The target is 2-amino-4-hydroxy-6-hydroxymethyldihydropteridine diphosphokinase from an unclassified Nocardiopsis, possibly a single domain of it.

Target sequence: MTVPNPISAVVGIGSNIRPERHVPAVYALLEQRFHVTASSPVYRSPAVGMPPGTGDFLNLAVELEWSGSLFELKGALESVEDLMGRRRSDTSAWVSRTVDLDILTAGDLSGSVGAFEVPHPDIEVFAHTAVPLTDLAGERIHPRLGVSYGEIAAGLDTSALVRIGALTEDGNG

Starting binder: MASEEEILRRMRQYWRAIREFFRELGVNVKSPESILEAIAKVAAELAGPDEDDDEYFDRAVGDPEELERFKERVREYLRRQ

Structure prediction before any mutation:
Amino acid sequence: MTVPNPISAVVGIGSNIRPERHVPAVYALLEQRFHVTASSPVYRSPAVGMPPGTGDFLNLAVELEWSGSLFELKGALESVEDLMGRRRSDTSAWVSRTVDLDILTAGDLSGSVGAFEVPHPDIEVFAHTAVPLTDLAGERIHPRLGVSYGEIAAGLDTSALVRIGALTEDGNG
Amino acid sequence: MASEEEILRRMRQYWRAIREFFRELGVNVKSPESILEAIAKVAAELAGPDEDDDEYFDRAVGDPEELERFKERVREYLRRQ
């Protein structure tokens, strides 16, 4: 009777395709398929570096407990991305991906796992990745850089990032 | 009026409605994705001539009587699959 050693993984959610619909939908799907333990507020930011006419992004971070390999977690998240990519008006056609799910951190692990890296390189680059992570893990130490995620986020330009609020907070009104 | 508060309120409504669909219907279907597909299909069927399925879903989520009608139609759709 061996109990797996679960890790705490932080997963980033991003969407710029009707994100006010797709973010809550993918979050509900993650709750169904994973042991979700925490989530950050949702944030809005411009779609920098995207084609003209691209809408704003909504981003948040979700913490989950995971007992499998990171390779298996990546595959499970890719399966959720694939499900979310279906067009609502035509169930037989795939048109475009509605959400991105990225592993941001996985406990204290550092390094490449196949085609991706943990901690995720975007943490050092984009406020929309780093800031939601700090809501869950701001005092945790980046295992390669030796500084906290809060310190990393403090070095980023957050001026275009708007905090919307926590999705899971049941409304008091 | 797409204030941050109104955006958040709408997202929470969507989140609660979808969770309720998963909870109410998940026991009787093979996967949660079947429920998401049924929601999209039924919303398209119930949409008026001047609204798309997204507009219908937004309207239904904000109207308890319409939401119950919508849920009943989703259940019926899933039974015939």

All structures and binding outcomes here are computed predictions rather than measurements.

## Trial 1: positions 4, 15 and 58

The binder receives aspartate in place of Glu4 and leucine in place of both Trp15 and Asp58. Glu4 forms a salt bridge with target Arg44, Trp15 lies against target Tyr27, Ala28 and Leu167 and hydrogen-bonds to Glu31, and Asp58 makes no lasting contact.

The variant is predicted to perform like the starting binder, which remains the parent sequence. Asp4 keeps the salt bridge, and Leu15 keeps the hydrophobic contacts without the hydrogen bond, which may therefore be dispensable.

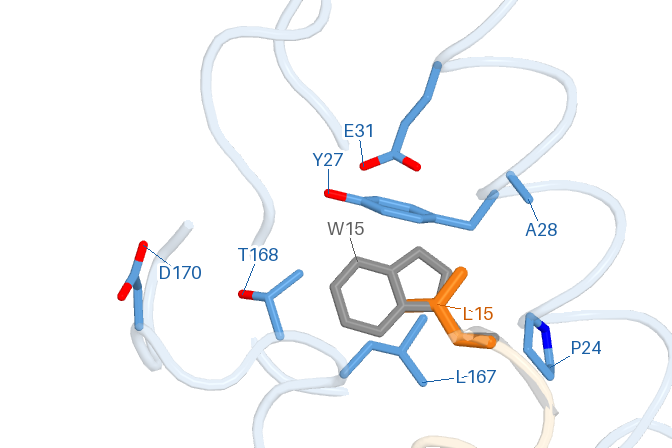
Leucine (orange) in place of Trp15 (gray), with target residues (blue) including Tyr27, Ala28, Glu31 and Leu167. These views use one predicted model apiece and draw its polar contacts as dashes; the text goes by what most predictions agree on, which may be fewer bonds.

## Trial 2: positions 29 and 58

Glycine goes in place of Val29, in a binder loop, and leucine in place of Asp58, in the third helix. Neither original residue steadily touches the target.

This variant is predicted to bind better and becomes the parent sequence. The new residues make no steady contact either, so any effect is probably indirect. Elsewhere, binder Arg10 gains a salt bridge to target Glu20, while contacts with target Arg88 disappear.

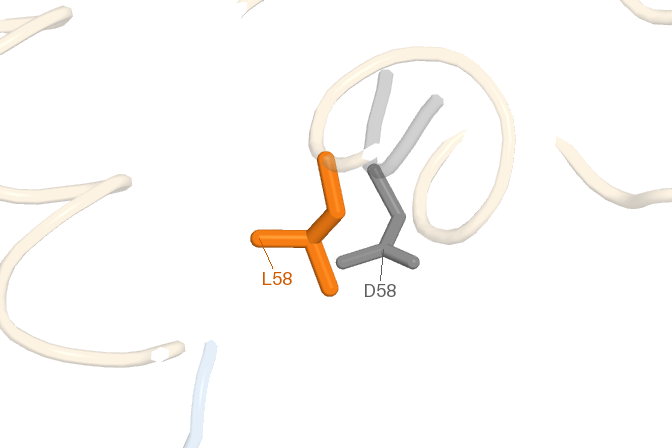
Leucine in place of Asp58, with no target residue near enough to draw.

## Trial 3: positions 7 and 33

The mutations are tyrosine in place of Ile7, which rests on target Glu20, and isoleucine in place of Glu33, which rests on target Leu83.

With these, predicted binding weakens, and the parent sequence stands. Both contacts survive, but binder Arg10 loses its salt bridge to target Glu20. The bulkier tyrosine may disturb that pairing.

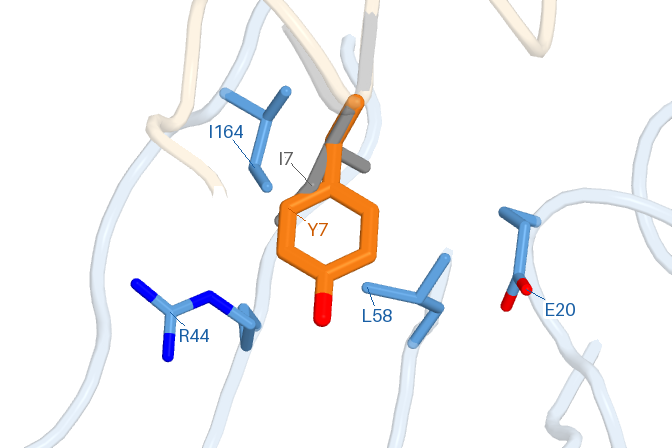
Tyrosine in place of Ile7, near target Glu20, Arg44, Leu58 and Ile164.

## Trial 4: positions 4, 7 and 32

This trial puts glutamine in place of Glu4, asparagine in place of Ile7 and histidine in place of Pro32. On the target, Glu4 pairs with Arg44, Ile7 touches Glu20, and Pro32 meets Leu29 and Gln32.

Compared with the parent sequence, the variant shows a predicted loss of affinity and is set aside. His32 adds a hydrogen bond to target Arg33, but Gln4 leaves Arg44, Asn7 loses contact, and binder Arg10 again parts from target Glu20. The lost charge pairs plausibly outweigh the new bond.

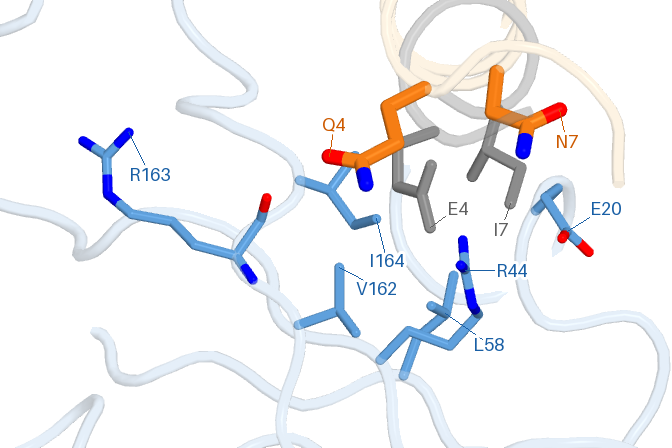
Glutamine in place of Glu4 and asparagine in place of Ile7, near target Glu20, Arg44 and Ile164.

## Trial 5: positions 4, 8 and 53

Glutamine goes in place of Glu4, phenylalanine in place of Leu8 and threonine in place of Asp53. Glu4 pairs with target Arg44, Leu8 covers target Ile164 and Gly165, and Asp53 pairs with target Arg18 and Arg21.

The mutations leave a weaker predicted binder and are discarded. Phe8 extends to target Ala166 and Leu167, but the salt bridges of binder positions 4, 10 and 53 vanish. Extra hydrophobic contact apparently cannot replace them.

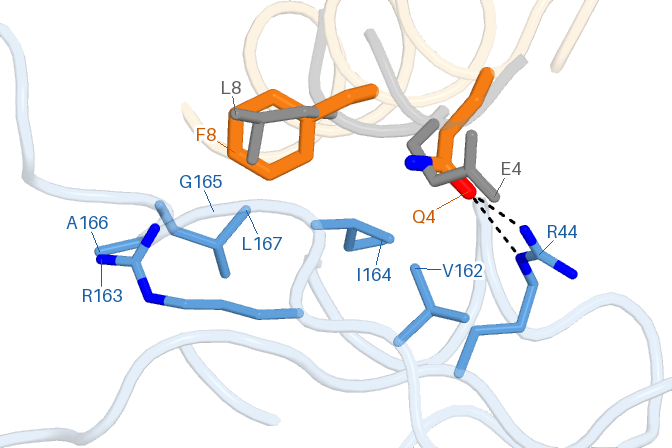
Phenylalanine in place of Leu8 and glutamine in place of Glu4, near target Arg44, Ile164 and Leu167.

## Trial 6: positions 22 and 54

The binder takes arginine in place of Phe22, which lies on target Ala28 and Gln32, and glutamate in place of Asp54, which pairs with target Arg18 and Arg21.

What results is much weaker predicted binding, so the parent sequence stays. Arg22 loses target Ala28, a nonpolar surface ill suited to a charge. The longer Glu54 loses target Arg21 and approaches the like charge of Glu20. Either change could be responsible.

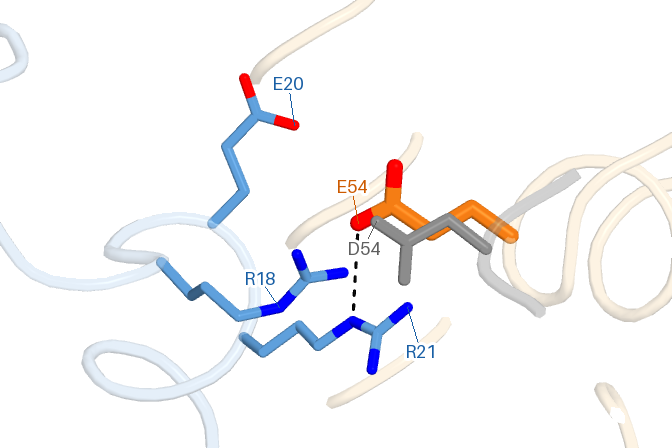
Glutamate in place of Asp54 near target Arg18, Glu20 and Arg21, with the old binder laid onto the new pose.

## Trial 7: positions 15, 16 and 32

Leucine goes in place of both Trp15 and Pro32, and serine in place of Arg16. On the target, Trp15 spans Pro24 to Glu31 and reaches Leu167 and Thr168, Arg16 grazes Glu169, and Pro32 meets Leu29 and Gln32.

The variant is predicted to underperform the parent sequence and is dropped. Leu15 gives up target Glu31 and Thr168, Ser16 makes no steady contact, and Leu32 adds target Arg33. Since Leu15 is tolerated in trial 1, its companions may be at fault.

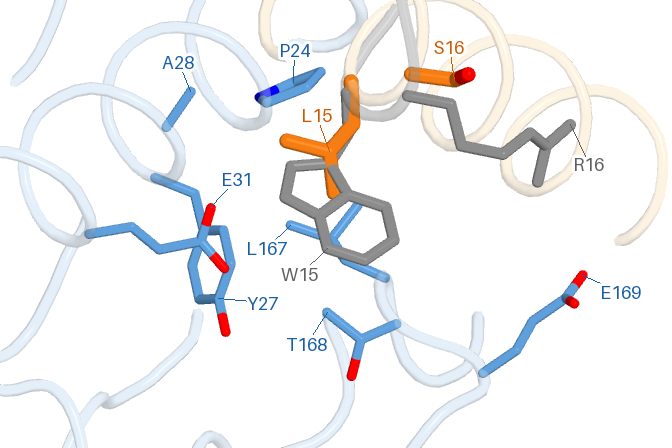
Leucine in place of Trp15 and serine in place of Arg16, near target Tyr27, Glu31 and Glu169.

## Trial 8: positions 7, 8 and 10

The mutations are methionine in place of Ile7, phenylalanine in place of Leu8 and glutamine in place of Arg10. Ile7 touches target Glu20, Arg10 forms a salt bridge with it, and Leu8 covers target Ile164 and Gly165.

This variant binds worse in the prediction and is not kept. Met7 holds its contact and Phe8 spreads further, but neutral Gln10 releases target Glu20. That loss, shared with trials 3 to 5, is a likely contributor.

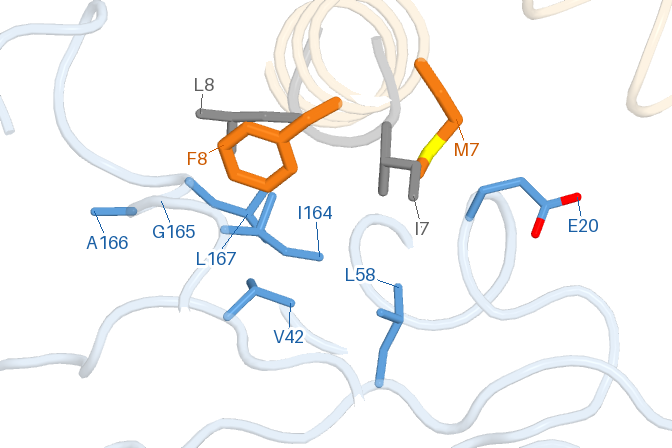
Methionine in place of Ile7 and phenylalanine in place of Leu8, near target Glu20, Val42 and Ile164.

## Trial 9: positions 14, 40 and 74

Glutamine goes in place of Tyr14, aspartate in place of Ala40 and isoleucine in place of Val74. Tyr14 lies against target Arg21 and Pro24, Ala40 only brushes that arginine, and Val74 has no steady contact.

With these mutations, predicted binding improves, giving a new parent sequence. Gln14 hydrogen-bonds to the backbone of target Glu20, Asp40 forms salt bridges with target Arg21 and Arg87, and Ile74 stays out of contact. An acid suits this basic patch, though its contribution is not isolated.

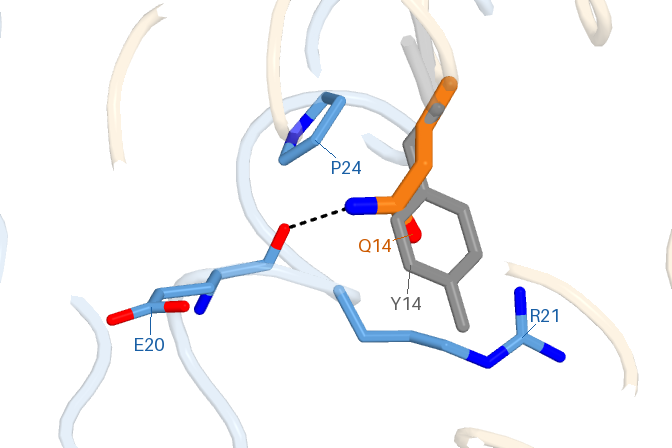
Glutamine in place of Tyr14, near target Glu20, Arg21 and Pro24.

## Trial 10: positions 15 and 57

The binder takes histidine in place of Trp15, which bridges the target's Tyr27 helix and Leu167 loop, and glutamine in place of Phe57, which rests on target Arg21.

Relative to the parent sequence, predicted affinity falls, and neither mutation is kept. His15 retains the hydrogen bond to target Glu31 but loses Leu167 and Thr168, while Gln57 hydrogen-bonds to target Arg21. Hydrophobic coverage may matter more here than polar bonds.

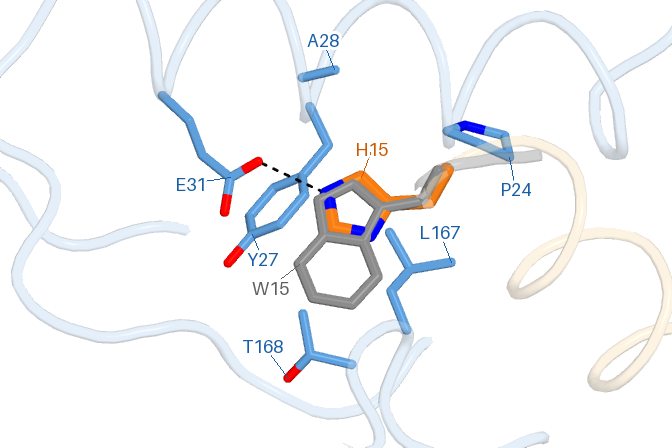
Histidine in place of Trp15, near target Tyr27, Glu31 and Leu167.

## Trial 11: positions 22 and 36

Alanine goes in place of Phe22, which covers target Ala28 and Gln32, and serine in place of Leu36, which touches target Leu29.

The pair leaves a far weaker predicted binder and is discarded. Ala22 cannot reach target Ala28, and Ser36 trades target Leu29 for a hydrogen bond to Arg87. Shrinking both side chains probably uncovers the nonpolar face of the target helix.

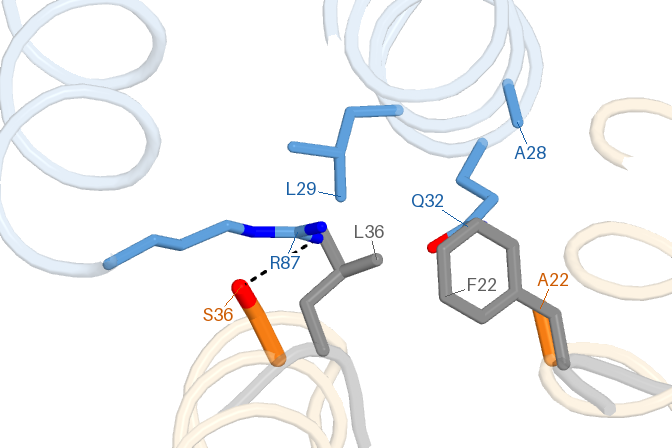
Alanine in place of Phe22 and serine in place of Leu36, near target Ala28, Leu29, Gln32 and Arg87.

## Trial 12: positions 12 and 33

The mutations are alanine in place of Arg12, which hydrogen-bonds to the backbone of target Ala166, and lysine in place of Glu33, which pairs with target Arg33 and touches Leu83.

The result is essentially unaltered predicted binding, and the parent sequence stays. Ala12 just skims target Leu167, and Lys33 keeps only target Leu83. The lost polar links seem to contribute little.

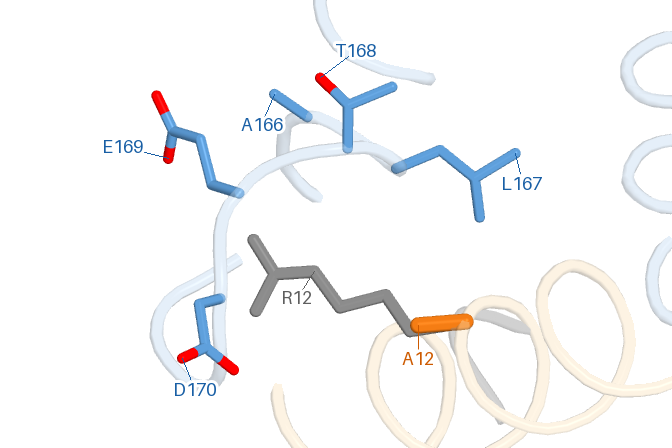
Alanine in place of Arg12, near target Ala166, Leu167 and Glu169.

## Trial 13: positions 14, 40 and 53

Asparagine goes in place of Gln14, alanine in place of Asp40 and proline in place of Asp53. On the target, Gln14 bonds to the Glu20 backbone, Asp40 pairs with Arg21 and Arg87, and Asp53 now pairs with Arg88.

The variant is predicted to underperform the parent sequence and is dropped. Asn14 bonds to the backbone of target Glu20 and Arg21, but Ala40 and Pro53 make no steady contact. Removing acids from this arginine-rich region is the likely cost.

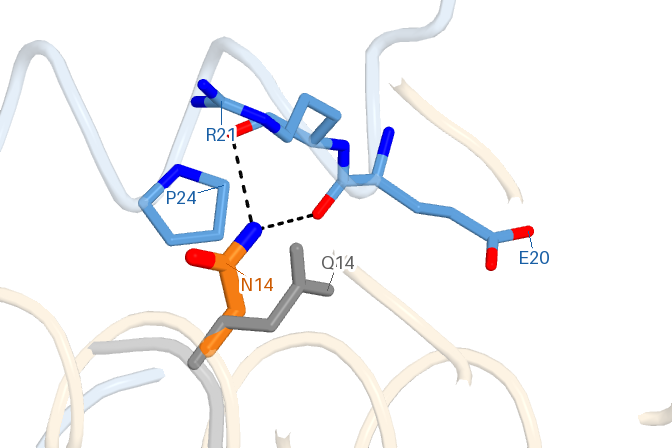
Asparagine in place of Gln14, near target Glu20, Arg21 and Pro24.

## Trial 14: positions 14 and 15

The binder takes alanine in place of Gln14, which touches target Pro24 and bonds to the Glu20 backbone, and leucine in place of Trp15, whose target partners include Tyr27, Ala28, Glu31 and Leu167.

This variant is predicted to bind better and becomes the parent sequence. Both hydrogen bonds go, while Ala14 keeps target Pro24 and Leu15 keeps target Tyr27, Ala28 and Leu167. Binder Leu58 now reaches target Glu20. The smaller pair may seat more comfortably together, since Leu15 brings no gain in its earlier combinations.

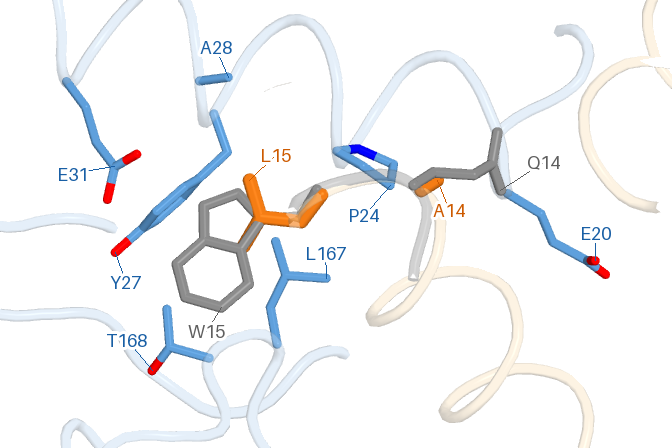
Alanine in place of Gln14 and leucine in place of Trp15, near target Pro24, Tyr27, Ala28 and Leu167.

## Trial 15: positions 4, 37 and 41

Aspartate goes in place of Glu4, isoleucine in place of Glu37 and glutamate in place of Lys41. Glu4 pairs with target Arg44, Glu37 grazes target Arg87, and Lys41 has no steady partner.

With these, predicted binding holds steady, and the parent sequence is retained. Asp4 preserves the salt bridge, Ile37 meets target Arg86, and Glu41 stays free. Binder Asp40 loses target Arg87, apparently at little cost.

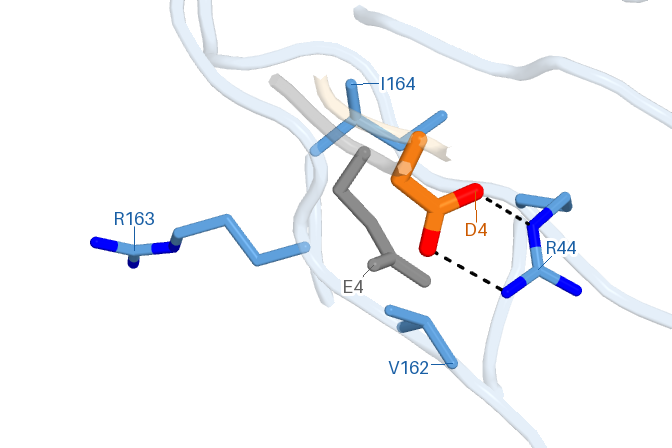
Aspartate in place of Glu4, near target Arg44, Val162 and Ile164.

## Trial 16: positions 2 and 4

The mutations are proline in place of Ala2, which brushes target Arg44, and aspartate in place of Glu4, which pairs with it.

Against the parent sequence, predicted affinity shows no clear change, so neither is adopted. Pro2 makes no steady contact, and Asp4 holds target Arg44 while losing Val162. Charge seems to matter more than length at position 4.

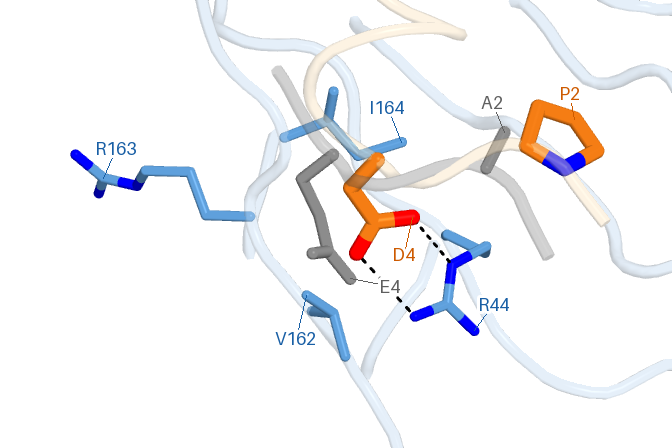
Proline in place of Ala2 and aspartate in place of Glu4, near target Arg44, Val162 and Ile164.

## Trial 17: positions 8 and 41

Phenylalanine goes in place of Leu8, which covers target Ile164 and Gly165, and arginine in place of Lys41, which has no steady contact.

These leave an about equally good predicted binder, and the parent sequence stays. Phe8 covers the same residues, and Arg41 finds no partner. The ring appears tolerated, suggesting that the losses in trials 5 and 8 stem from the accompanying mutations.

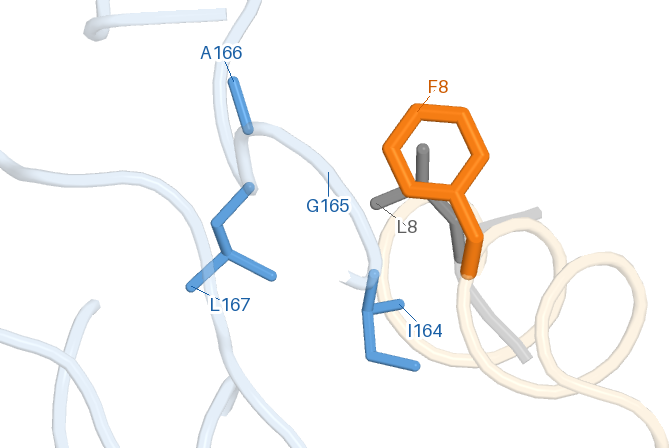
Phenylalanine in place of Leu8, near target Ile164, Gly165, Ala166 and Leu167.

## Trial 18: positions 4 and 39

The binder takes leucine in place of Glu4, the partner of target Arg44, and proline in place of Ile39, which skims target Arg21.

What they produce is much weaker predicted binding, and both are discarded. Leu4 touches only target Val162, and Pro39 loses contact. Besides the missing salt bridge, proline may distort the binder's second helix.

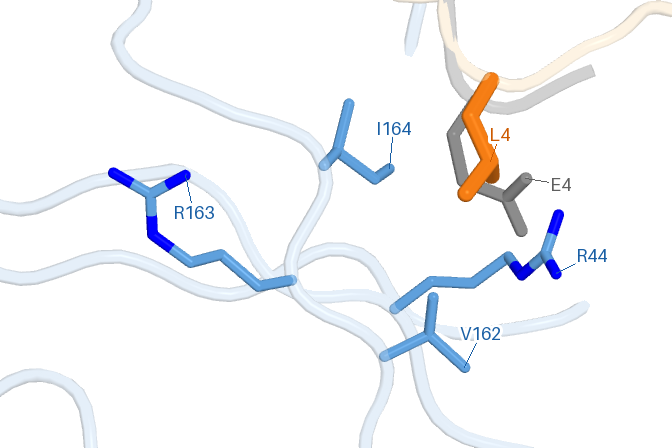
Leucine in place of Glu4, near target Arg44, Val162 and Ile164.

## What the target favors

The best design comes from trial 14 and is predicted to bind far better than the start. It carries Ala14, Leu15, Gly29, Asp40, Leu58 and Ile74.

Final binder: MASEEEILRRMRQALRAIREFFRELGVNGKSPESILEAIDKVAAELAGPDEDDDEYFLRAVGDPEELERFKERIREYLRRQ

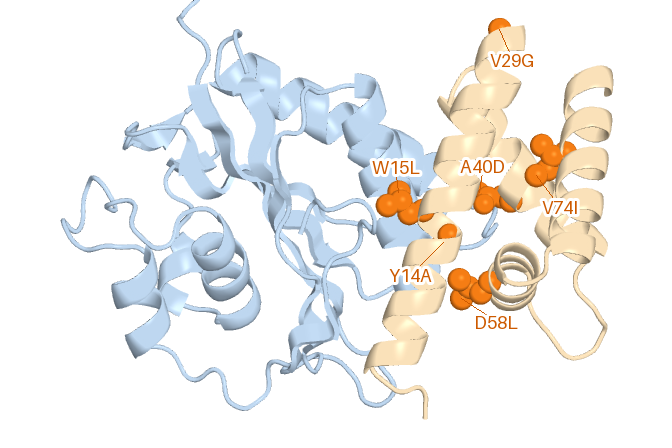
The final complex, with the target pale blue, the binder pale orange and side chains that differ from the start as orange spheres.

The predictions favor a hydrophobic stripe along the binder's first helix: Leu8, Met11, a small Ala14 beside Leu15, Ile18 and a bulky Phe22. With binder Leu36, these cover the target helix from Pro24 to Gln32 and the stretch from Ile164 to Leu167.

Around that stripe they favor complementary charge: either acid at binder position 4 for target Arg44, arginine at 10 for target Glu20, and aspartates at 40, 53 and 54 for the basic patch around target Arg18 and Arg21. The polar links of binder Arg12 and Glu33 appear less important.

Although no mutation is tested alone, the predictions argue against neutralizing positions 4, 10, 40 or 53, shrinking or charging Phe22, making Leu36 small and polar, lengthening Asp54 toward target Glu20, or placing proline within a helix. They give little reason to trade hydrophobic contact or a salt bridge for an extra hydrogen bond.